# Shaping an antibody to a CP12 domain-containing protein

A tyrosine followed by two aspartates forms the tip of this acidic target, a CP12 domain-containing protein. The binder is an antibody Fv. All structures and outcomes here come from computation, not measurement.

Target: MESIEKHIEKDKEILQDPTTNPQMRRHIEGELHDLEEYVEHHKKEIEEGDHHDPSYLELFCDQNPSEPECLVYDD

Starting binder: VH: EVQLVESGGGLVQPGGSLRLSCAASGFSISSYRMHWVRQAPGKGLEWVASIRPSKGKTYYADSVKGRFTISADTSKNTAYLQMNSLRAEDTAVYYCARDRRIGALDYWGQGTLVTVSS VL: DIQMTQSPSSLSASVGDRVTITCRASQSVSLRLAWYQQKPGKAPKLLIYSADNLESGVPSRFSGSRSGTDFTLTISSLQPEDFATYYCQQSYSLPLTFGQGTKVEIK

Co-folded model of the target and the binder:
């Protein structure tokens, strides 16, 4: 997506579509939650103009910072 | 507007020293990881050093360890590269770049040329 | 150190052609792979982050993909402004390493 805000907007549109199947709906609800939580955790960066759409890896590591694939740099 | 401006490049003799500066505007360097990446004339890109200013963590390529020191002054929103014991093979354009902590360098300065020659 | 091997080293193509550039990592780098475009006399510009995510402001004709340790940058319809050198870069482990570059020339 062009930005995290566009991604959130798209997910909300999918959830408002009555033809969305139940498995897709559950997946999108989880993704939307992760995106909104990412926004809260990265509010300063977003206010400074970093609106990039987070990748699956970025969302995963935001939720799971101690996983081996998220510890590549000792941050 | 995010902007990075490198300065401090020039001509220096082997064994000499230079200090490069990377002045950042439009964002706080304390929210990001900052990198120096160099490019020898007609060659590819080579990572040199990184700093996480909020934690003071620094990392170096083996080719520069012990000779180069990366630092940051968050009050001036500026990163630095102190280069000592310079060699001919250090001749390159030196870029500073911002990393939003995923290792992708989303903003780069225009670079400053360092020439190490007798 | 993780070596990033790009192919081809250079190519010539016509406006409108589909162009594919490949980058192979010497070991797994997960999805921590970026693509850059560099025009002569300019700094590199980020195109793709995390293997297949398009950076904001980059034309949609650019795309990235991954199969194991092989990563691909595709330009679906080459434009005159796409004359540049392209680099891949892994960020899975330090040192950060770049491919040697692929020069794209427009016929």
């Amino acid at each position: 997506m062009e930005s995290i805000e566009k991604h959130i907007e798209k997910d909300k549109e999918i959830l408002q579509d009555p033809t969305t199947n139940p498995q897709m709906r559950r997946h999108i609800e989880g993704e939307l939650h992760d995106l909104e939580e990412y926004v809260e955790h990265h509010k300063k960066e977003i206010e400074e103009g970093d609106h990039h759409d987070p990748s699956y890896l970025e969302l995963f590591c935001d939720q799971n910072p101690s996983e081996p694939e998220c510890l590549v740099y000792d941050d | 507007e995010v902007q990075l401006v490198e300065s401090g490049g020039g001509l220096v003799q082997p064994g000499g020293s230079l200090r490069l500066s990377c002045a950042a505007s439009g964002f706080s360097i304390s929210s990001y990881r900052m990198h120096w990446v160099r490019q020898a004339p007609g060659k590819g890109l080579e990572w040199v050093a990184s700093i996480r200013p909020s934690k003071g963590k620094t990392y170096y390529a083996d080719s520069v360890k012990g000779r180069f020191t990366i630092s940051a002054d968050t009050s001036k929103n500026t990163a630095y590269l102190q280069m000592n014991s310079l060699r001919a093979e250090d001749t390159a354009v030196y870029y500073c770049a911002r990393d939003r902590r995923i290792g992708a360098l989303d903003y780069w300065g225009q670079g400053t040329l360092v020439t190490v020659s007798s | 150190d993780i070596q990033m091997t790009q192919s081809p080293s250079s190519l010539s193509a016509s406006v409108g052609d589909r162009v594919t550039i490949t980058c192979r990592a010497s070991q797994s780098v997960s999805l921590r792979l970026a693509w850059y475009q560099q025009k002569p006399g300019k700094a590199p510009k980020l195109l793709i982050y995390s293997a297949d995510n398009l950076e904001s402001g980059v034309p949609s004709r650019f795309s990235g993909s991954r199969s194991g340790t092989d990563f691909t940058l595709t330009i679906s319809s080459l434009q005159p402004e796409d004359f540049a050198t392209y680099y891949c870069q892994q960020s899975y482990s330090l040192p950060l390493t770049f491919g040697q570059g692929t020069k794209v020339e427009i016929k």

Binder residues are marked heavy or light and numbered sequentially along each chain. The baseline is the best design so far.

## 1. CDR-H2 and CDR-L2

Should heavy Tyr59 to Asn with light Ser50 to Tyr weaken predicted binding?

Result: Yes, so the baseline stays. Light Ser50 hydrogen-bonds to target Ser55, while heavy Tyr59 only grazes the tail. The variant has no reliable pose, and neither mutation can be singled out.

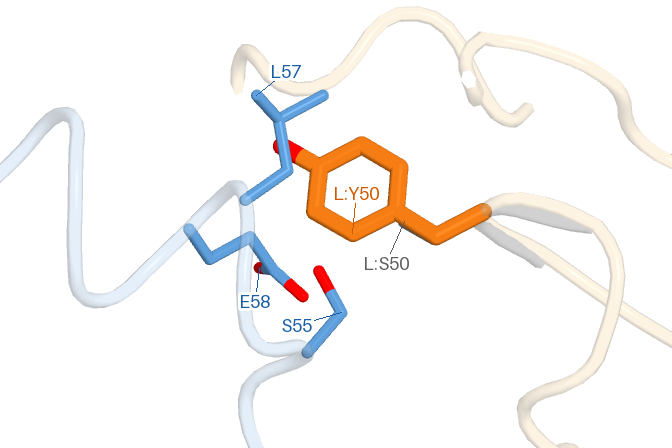
Light Ser50 to Tyr, overlaid on the earlier pose near target Ser55, Leu57 and Glu58 (old side chain gray, new orange, target blue). Dashes in these pictures mark polar contacts in a single prediction; the text counts only contacts that most of the models share.

## 2. CDR-H2, CDR-H3 and CDR-L3

True or false: heavy Tyr59 to His, heavy Asp99 to Arg and light Leu94 to Pro leave predicted binding about equal?

Result: False; it improves, and all three carry forward. Heavy Asp99 has no steady partner, whereas Arg hydrogen-bonds to target Tyr73 and salt-bridges Asp74. Heavy His59 packs against both, and light Pro94 retains the Tyr73 contact. Reversing the charge plausibly suits the acidic tail, but the pose also shifts and credit is shared.

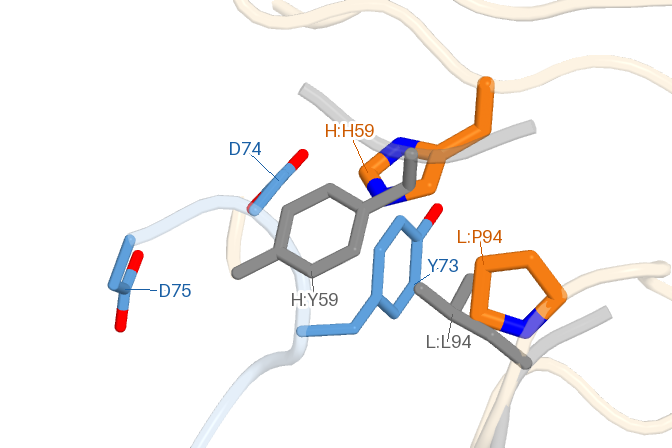
Heavy Tyr59 to His and light Leu94 to Pro beside target Tyr73, Asp74 and Asp75.

## 3. CDR-H1

Heavy Tyr32 to Gly: predicted gain, loss or wash?

Result: A large loss, so it is dropped. The tyrosine rests against target Asp50 and hydrogen-bonds to it. Glycine offers neither ring nor hydroxyl, which may explain why no dependable pose emerges.

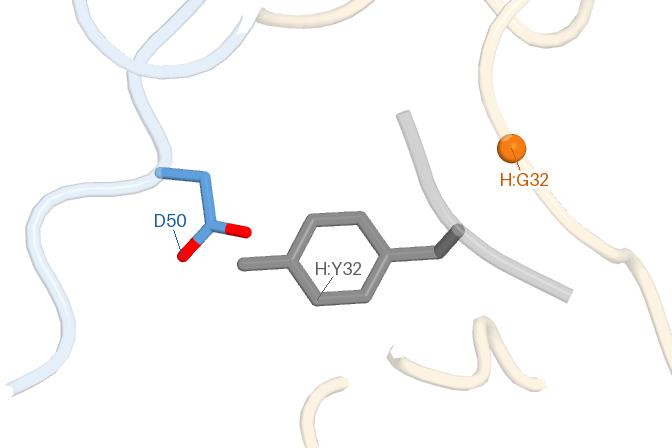
Heavy Tyr32 to Gly near target Asp50.

## 4. CDR-H3

Is heavy Arg99 to Val with heavy Ile102 to Met expected to bind worse?

Result: Yes, far worse; the baseline stands. Valine cannot reproduce arginine's bonds to target Tyr73 and Asp74. Flexible methionine replaces a branched side chain nestled against target Leu57, Glu58 and Cys61. Either could account for the uncertain pose.

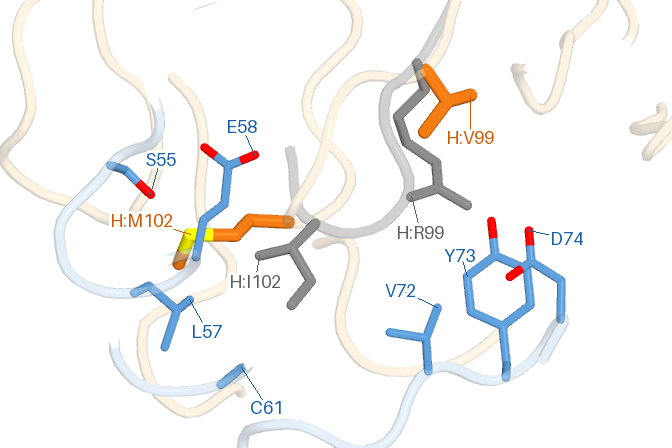
Heavy Arg99 to Val and Ile102 to Met, overlaid on the earlier pose near target Leu57, Glu58, Cys61, Tyr73 and Asp74.

## 5. CDR-H1 and CDR-H3

True or false: heavy Tyr32 to Ala with heavy Arg100 to Gly matches the baseline's predicted binding?

Result: False; it is far worse and is discarded. The mutations remove tyrosine's bond to target Asp50, along with arginine's hydrogen bond to His52 and salt bridge to Glu58. Small replacements probably cannot reach these partners, and no convincing pose remains.

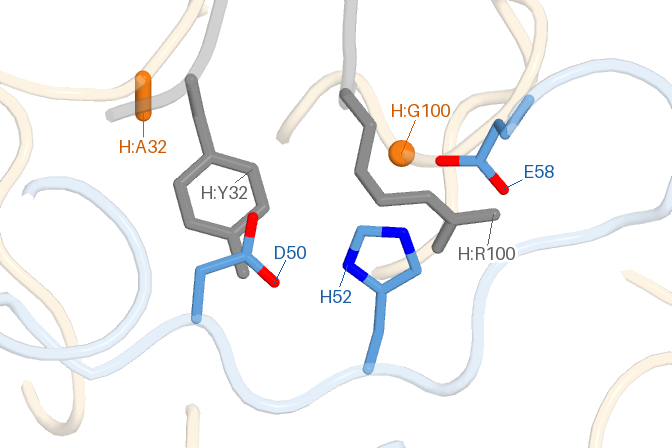
Heavy Tyr32 to Ala and Arg100 to Gly, overlaid on the earlier pose near target Asp50, His52 and Glu58.

## 6. CDR-H3 and the light framework

Heavy Arg101 to Glu with light Tyr49 to Asn: predicted gain, loss or wash?

Result: A large loss; neither is kept. Heavy Arg101 salt-bridges target Asp75, packs against Val72 and hydrogen-bonds to the Cys70 backbone. Glutamate would likely repel this tail, but light Tyr49 also loses the ring that meets target Ser55. The pose is unresolved.

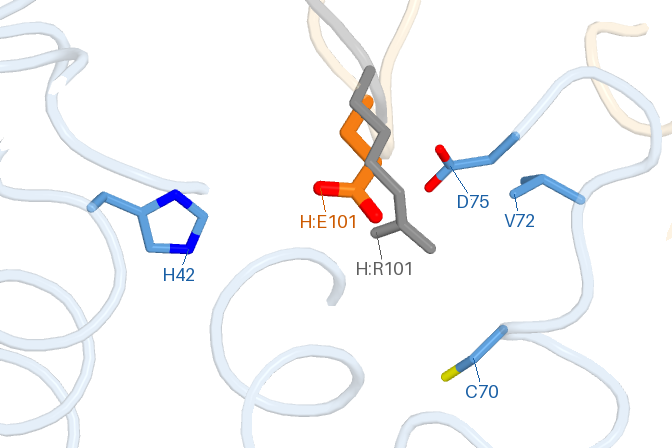
Heavy Arg101 to Glu near target Cys70, Val72 and Asp75.

## 7. The light framework

Should light Tyr49 to Ile alone lower predicted binding?

Result: Yes, so tyrosine stays. Isoleucine merely brushes target Ser55, where the ring packs. Despite new hydrogen bonds elsewhere, heavy Tyr32 loses target Asp50 and heavy Arg100 loses Glu58, suggesting that this framework ring helps seat the target.

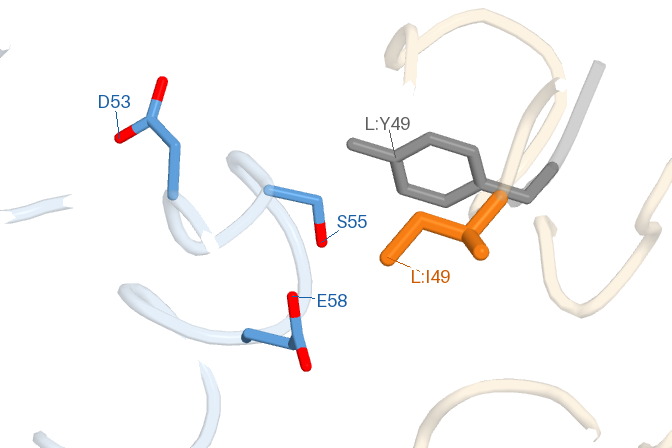
Light Tyr49 to Ile near target Asp53, Ser55 and Glu58.

## 8. CDR-H3 and CDR-L2

True or false: heavy Arg101 to Leu with light Asn53 to Leu is predicted to make little difference?

Result: False; it is much worse and is set aside, with no reliable pose. Leucine cannot supply arginine's bonds to target Asp75 and Cys70. Light Asn53 only skims target Ser55 and Tyr56, so the arginine is the likelier cause, though it is not tested alone.

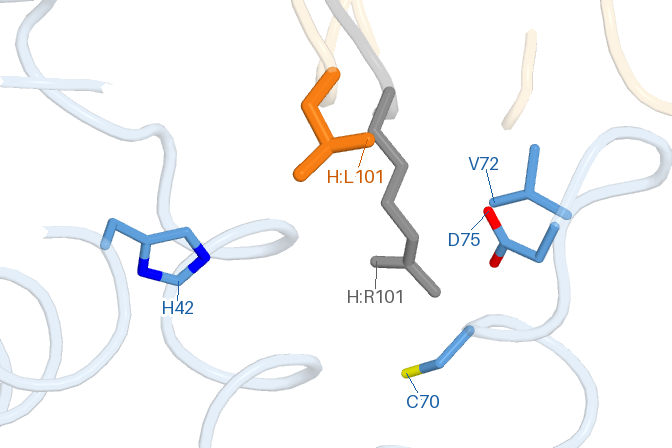
Heavy Arg101 to Leu, overlaid on the earlier pose near target Cys70, Val72 and Asp75.

## 9. CDR-H1 and CDR-L3

Heavy Tyr32 to Trp with light Pro94 to Lys: predicted gain, loss or wash?

Result: A gain; both join the baseline. Tryptophan gives up tyrosine's hydrogen bond to target Asp50 but still packs there, reaches Glu45 and hydrogen-bonds to Glu48. Lysine, like proline, lies against target Tyr73. The broader ring may help, as may the added positive charge.

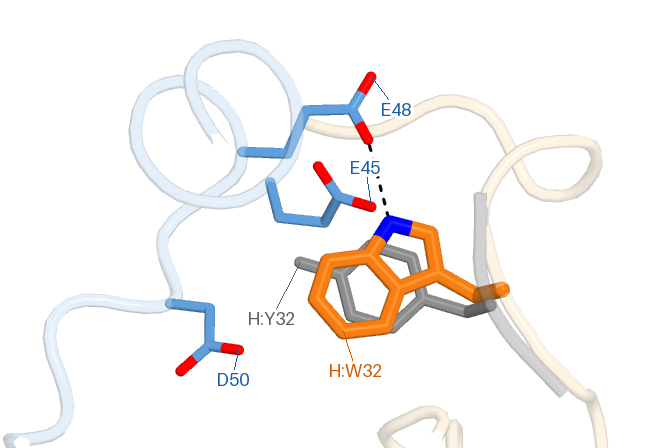
Heavy Tyr32 to Trp near target Glu45, Glu48 and Asp50, with the old binder overlaid on the new pose.

## 10. CDR-H2

Is heavy Arg52 to Tyr expected to bind worse?

Result: No, better, and it is kept. Arginine's salt bridges to target Asp74 and Asp75 give way to a glancing contact with Asp74. However, heavy Arg33 gains a bridge to Asp75, and heavy Lys57 bonds to that residue's backbone. Perhaps the tail has more positive partners than it can use.

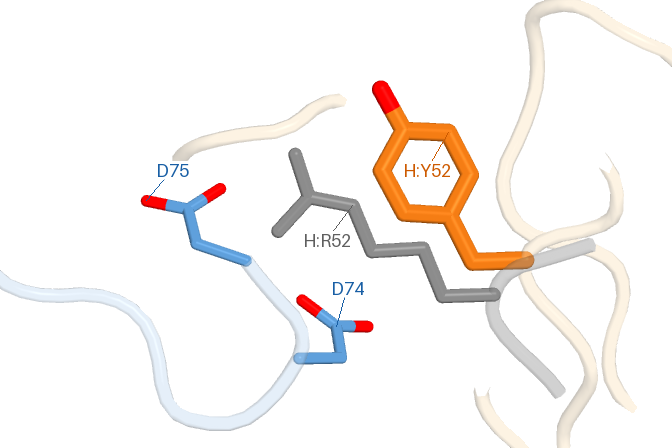
Heavy Arg52 to Tyr beside target Asp74 and Asp75.

## 11. CDR-H1

True or false: heavy Arg33 to His leaves predicted binding about the same?

Result: False; it is worse, so arginine stays. Histidine, shorter and mostly neutral, still packs against target Asp74 but forms neither of arginine's salt bridges to Asp74 and Asp75. Heavy Arg99 and Arg101 also lose hydrogen bonds.

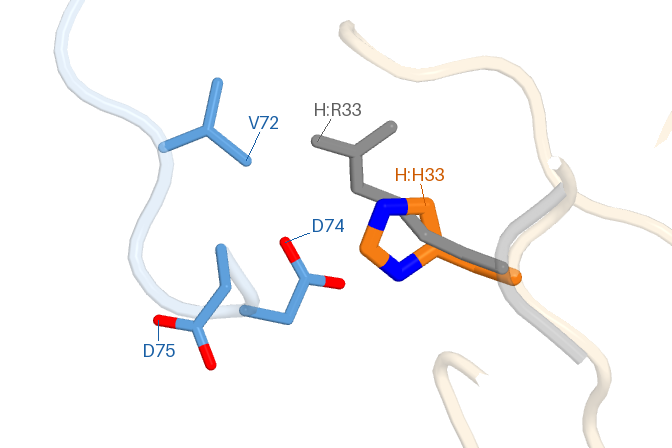
Heavy Arg33 to His near target Val72, Asp74 and Asp75.

## 12. CDR-H1

Heavy Arg33 to Ser: predicted gain, loss or wash?

Result: A loss, leaving the baseline unchanged. Serine hydrogen-bonds to target Asp74, but the salt bridges vanish and the same neighboring bonds break. Together, these variants suggest that this position needs charge and reach.

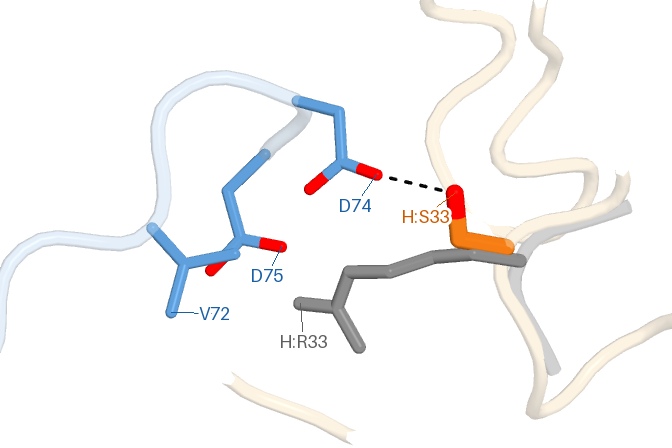
Heavy Arg33 to Ser near target Val72, Asp74 and Asp75.

## 13. CDR-H2 and CDR-L2

Should heavy His59 to Tyr with light Ser56 to Gly weaken predicted binding?

Result: No, it improves, and both are adopted. The restored tyrosine keeps histidine's packing against target Tyr73 and Asp74 and adds a hydrogen bond to the Tyr73 backbone. Glycine gives up serine's bonds to target Glu2. Tyrosine's longer reach may outweigh that cost, though neither mutation is isolated.

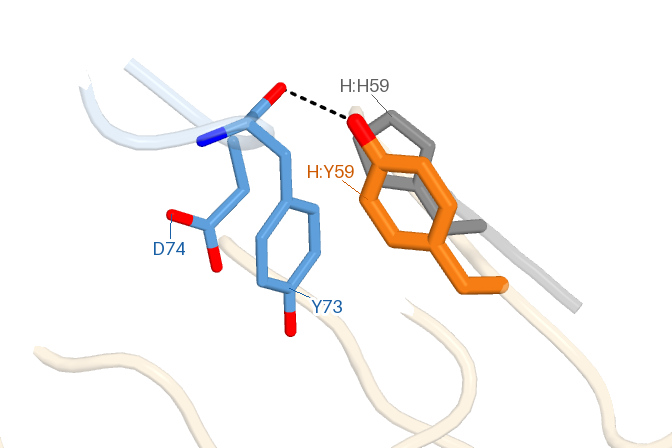
Heavy His59 to Tyr beside target Tyr73 and Asp74.

## 14. CDR-H1 and CDR-L3

True or false: heavy Phe27 to Ser with light Leu96 to Ile is predicted to bind about equally?

Result: False; it is far worse and is rejected. Heavy position 27 still packs against target Glu48, and light position 96 still just brushes Tyr73. The contacts do not explain the drop.

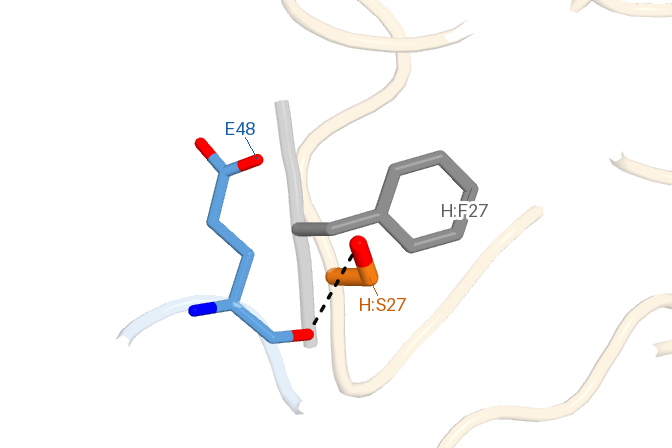
Heavy Phe27 to Ser near target Glu48.

## 15. CDR-H3

Heavy Arg100 to Tyr: predicted gain, loss or wash?

Result: A large loss, so arginine stays. In the baseline it salt-bridges target Asp50 and both packs against and hydrogen-bonds to His52. Tyrosine yields no trustworthy pose, suggesting that bulk cannot replace the charged tip.

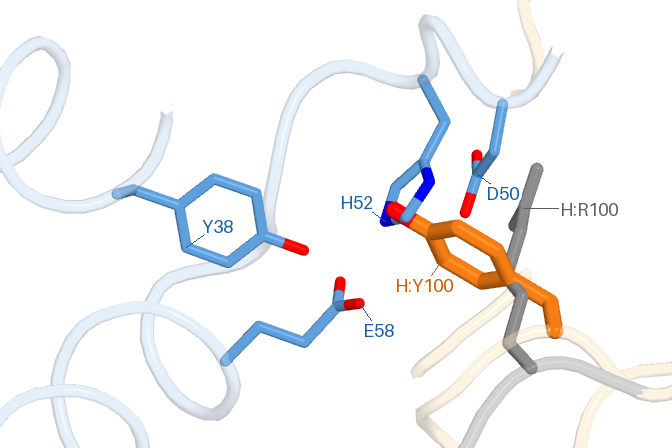
Heavy Arg100 to Tyr, overlaid on the earlier pose near target Asp50, His52 and Glu58.

## What this target wants

The best design is variant 13, predicted to bind far better than the start, with a confidently modelled interface. Its net mutations are heavy Trp32, Tyr52 and Arg99, and light Gly56 and Lys94.

Final binder: VH: EVQLVESGGGLVQPGGSLRLSCAASGFSISSWRMHWVRQAPGKGLEWVASIYPSKGKTYYADSVKGRFTISADTSKNTAYLQMNSLRAEDTAVYYCARRRRIGALDYWGQGTLVTVSS VL: DIQMTQSPSSLSASVGDRVTITCRASQSVSLRLAWYQQKPGKAPKLLIYSADNLEGGVPSRFSGSRSGTDFTLTISSLQPEDFATYYCQQSYSKPLTFGQGTKVEIK

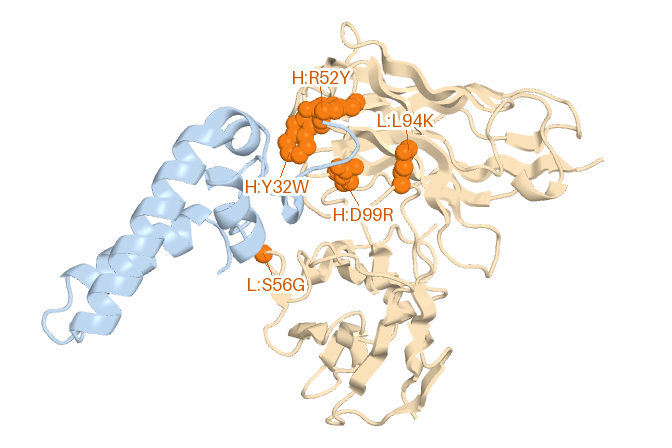
The final complex, with the target pale blue, the binder pale orange and side chains that differ from the start as orange spheres.

The predictions favor arginines at heavy 33 and 100, facing target Asp74 and Asp75, and Asp50 and His52, respectively. Heavy Arg99 and Arg101 also appear to hold the tail, though that evidence comes from combined mutations.

They also favor aromatic rings: a large one at heavy 32 among target Glu45, Glu48 and Asp50, tyrosines at heavy 52 and 59 beside the tail, and light Tyr49 against target His52 and Asp53.

By these predictions, avoid shrinking heavy 32, neutralizing or reversing those four arginines, or changing heavy Phe27 and light Leu96 together. Positive charge needs placing with care, since heavy 52 fares better with tyrosine than with arginine.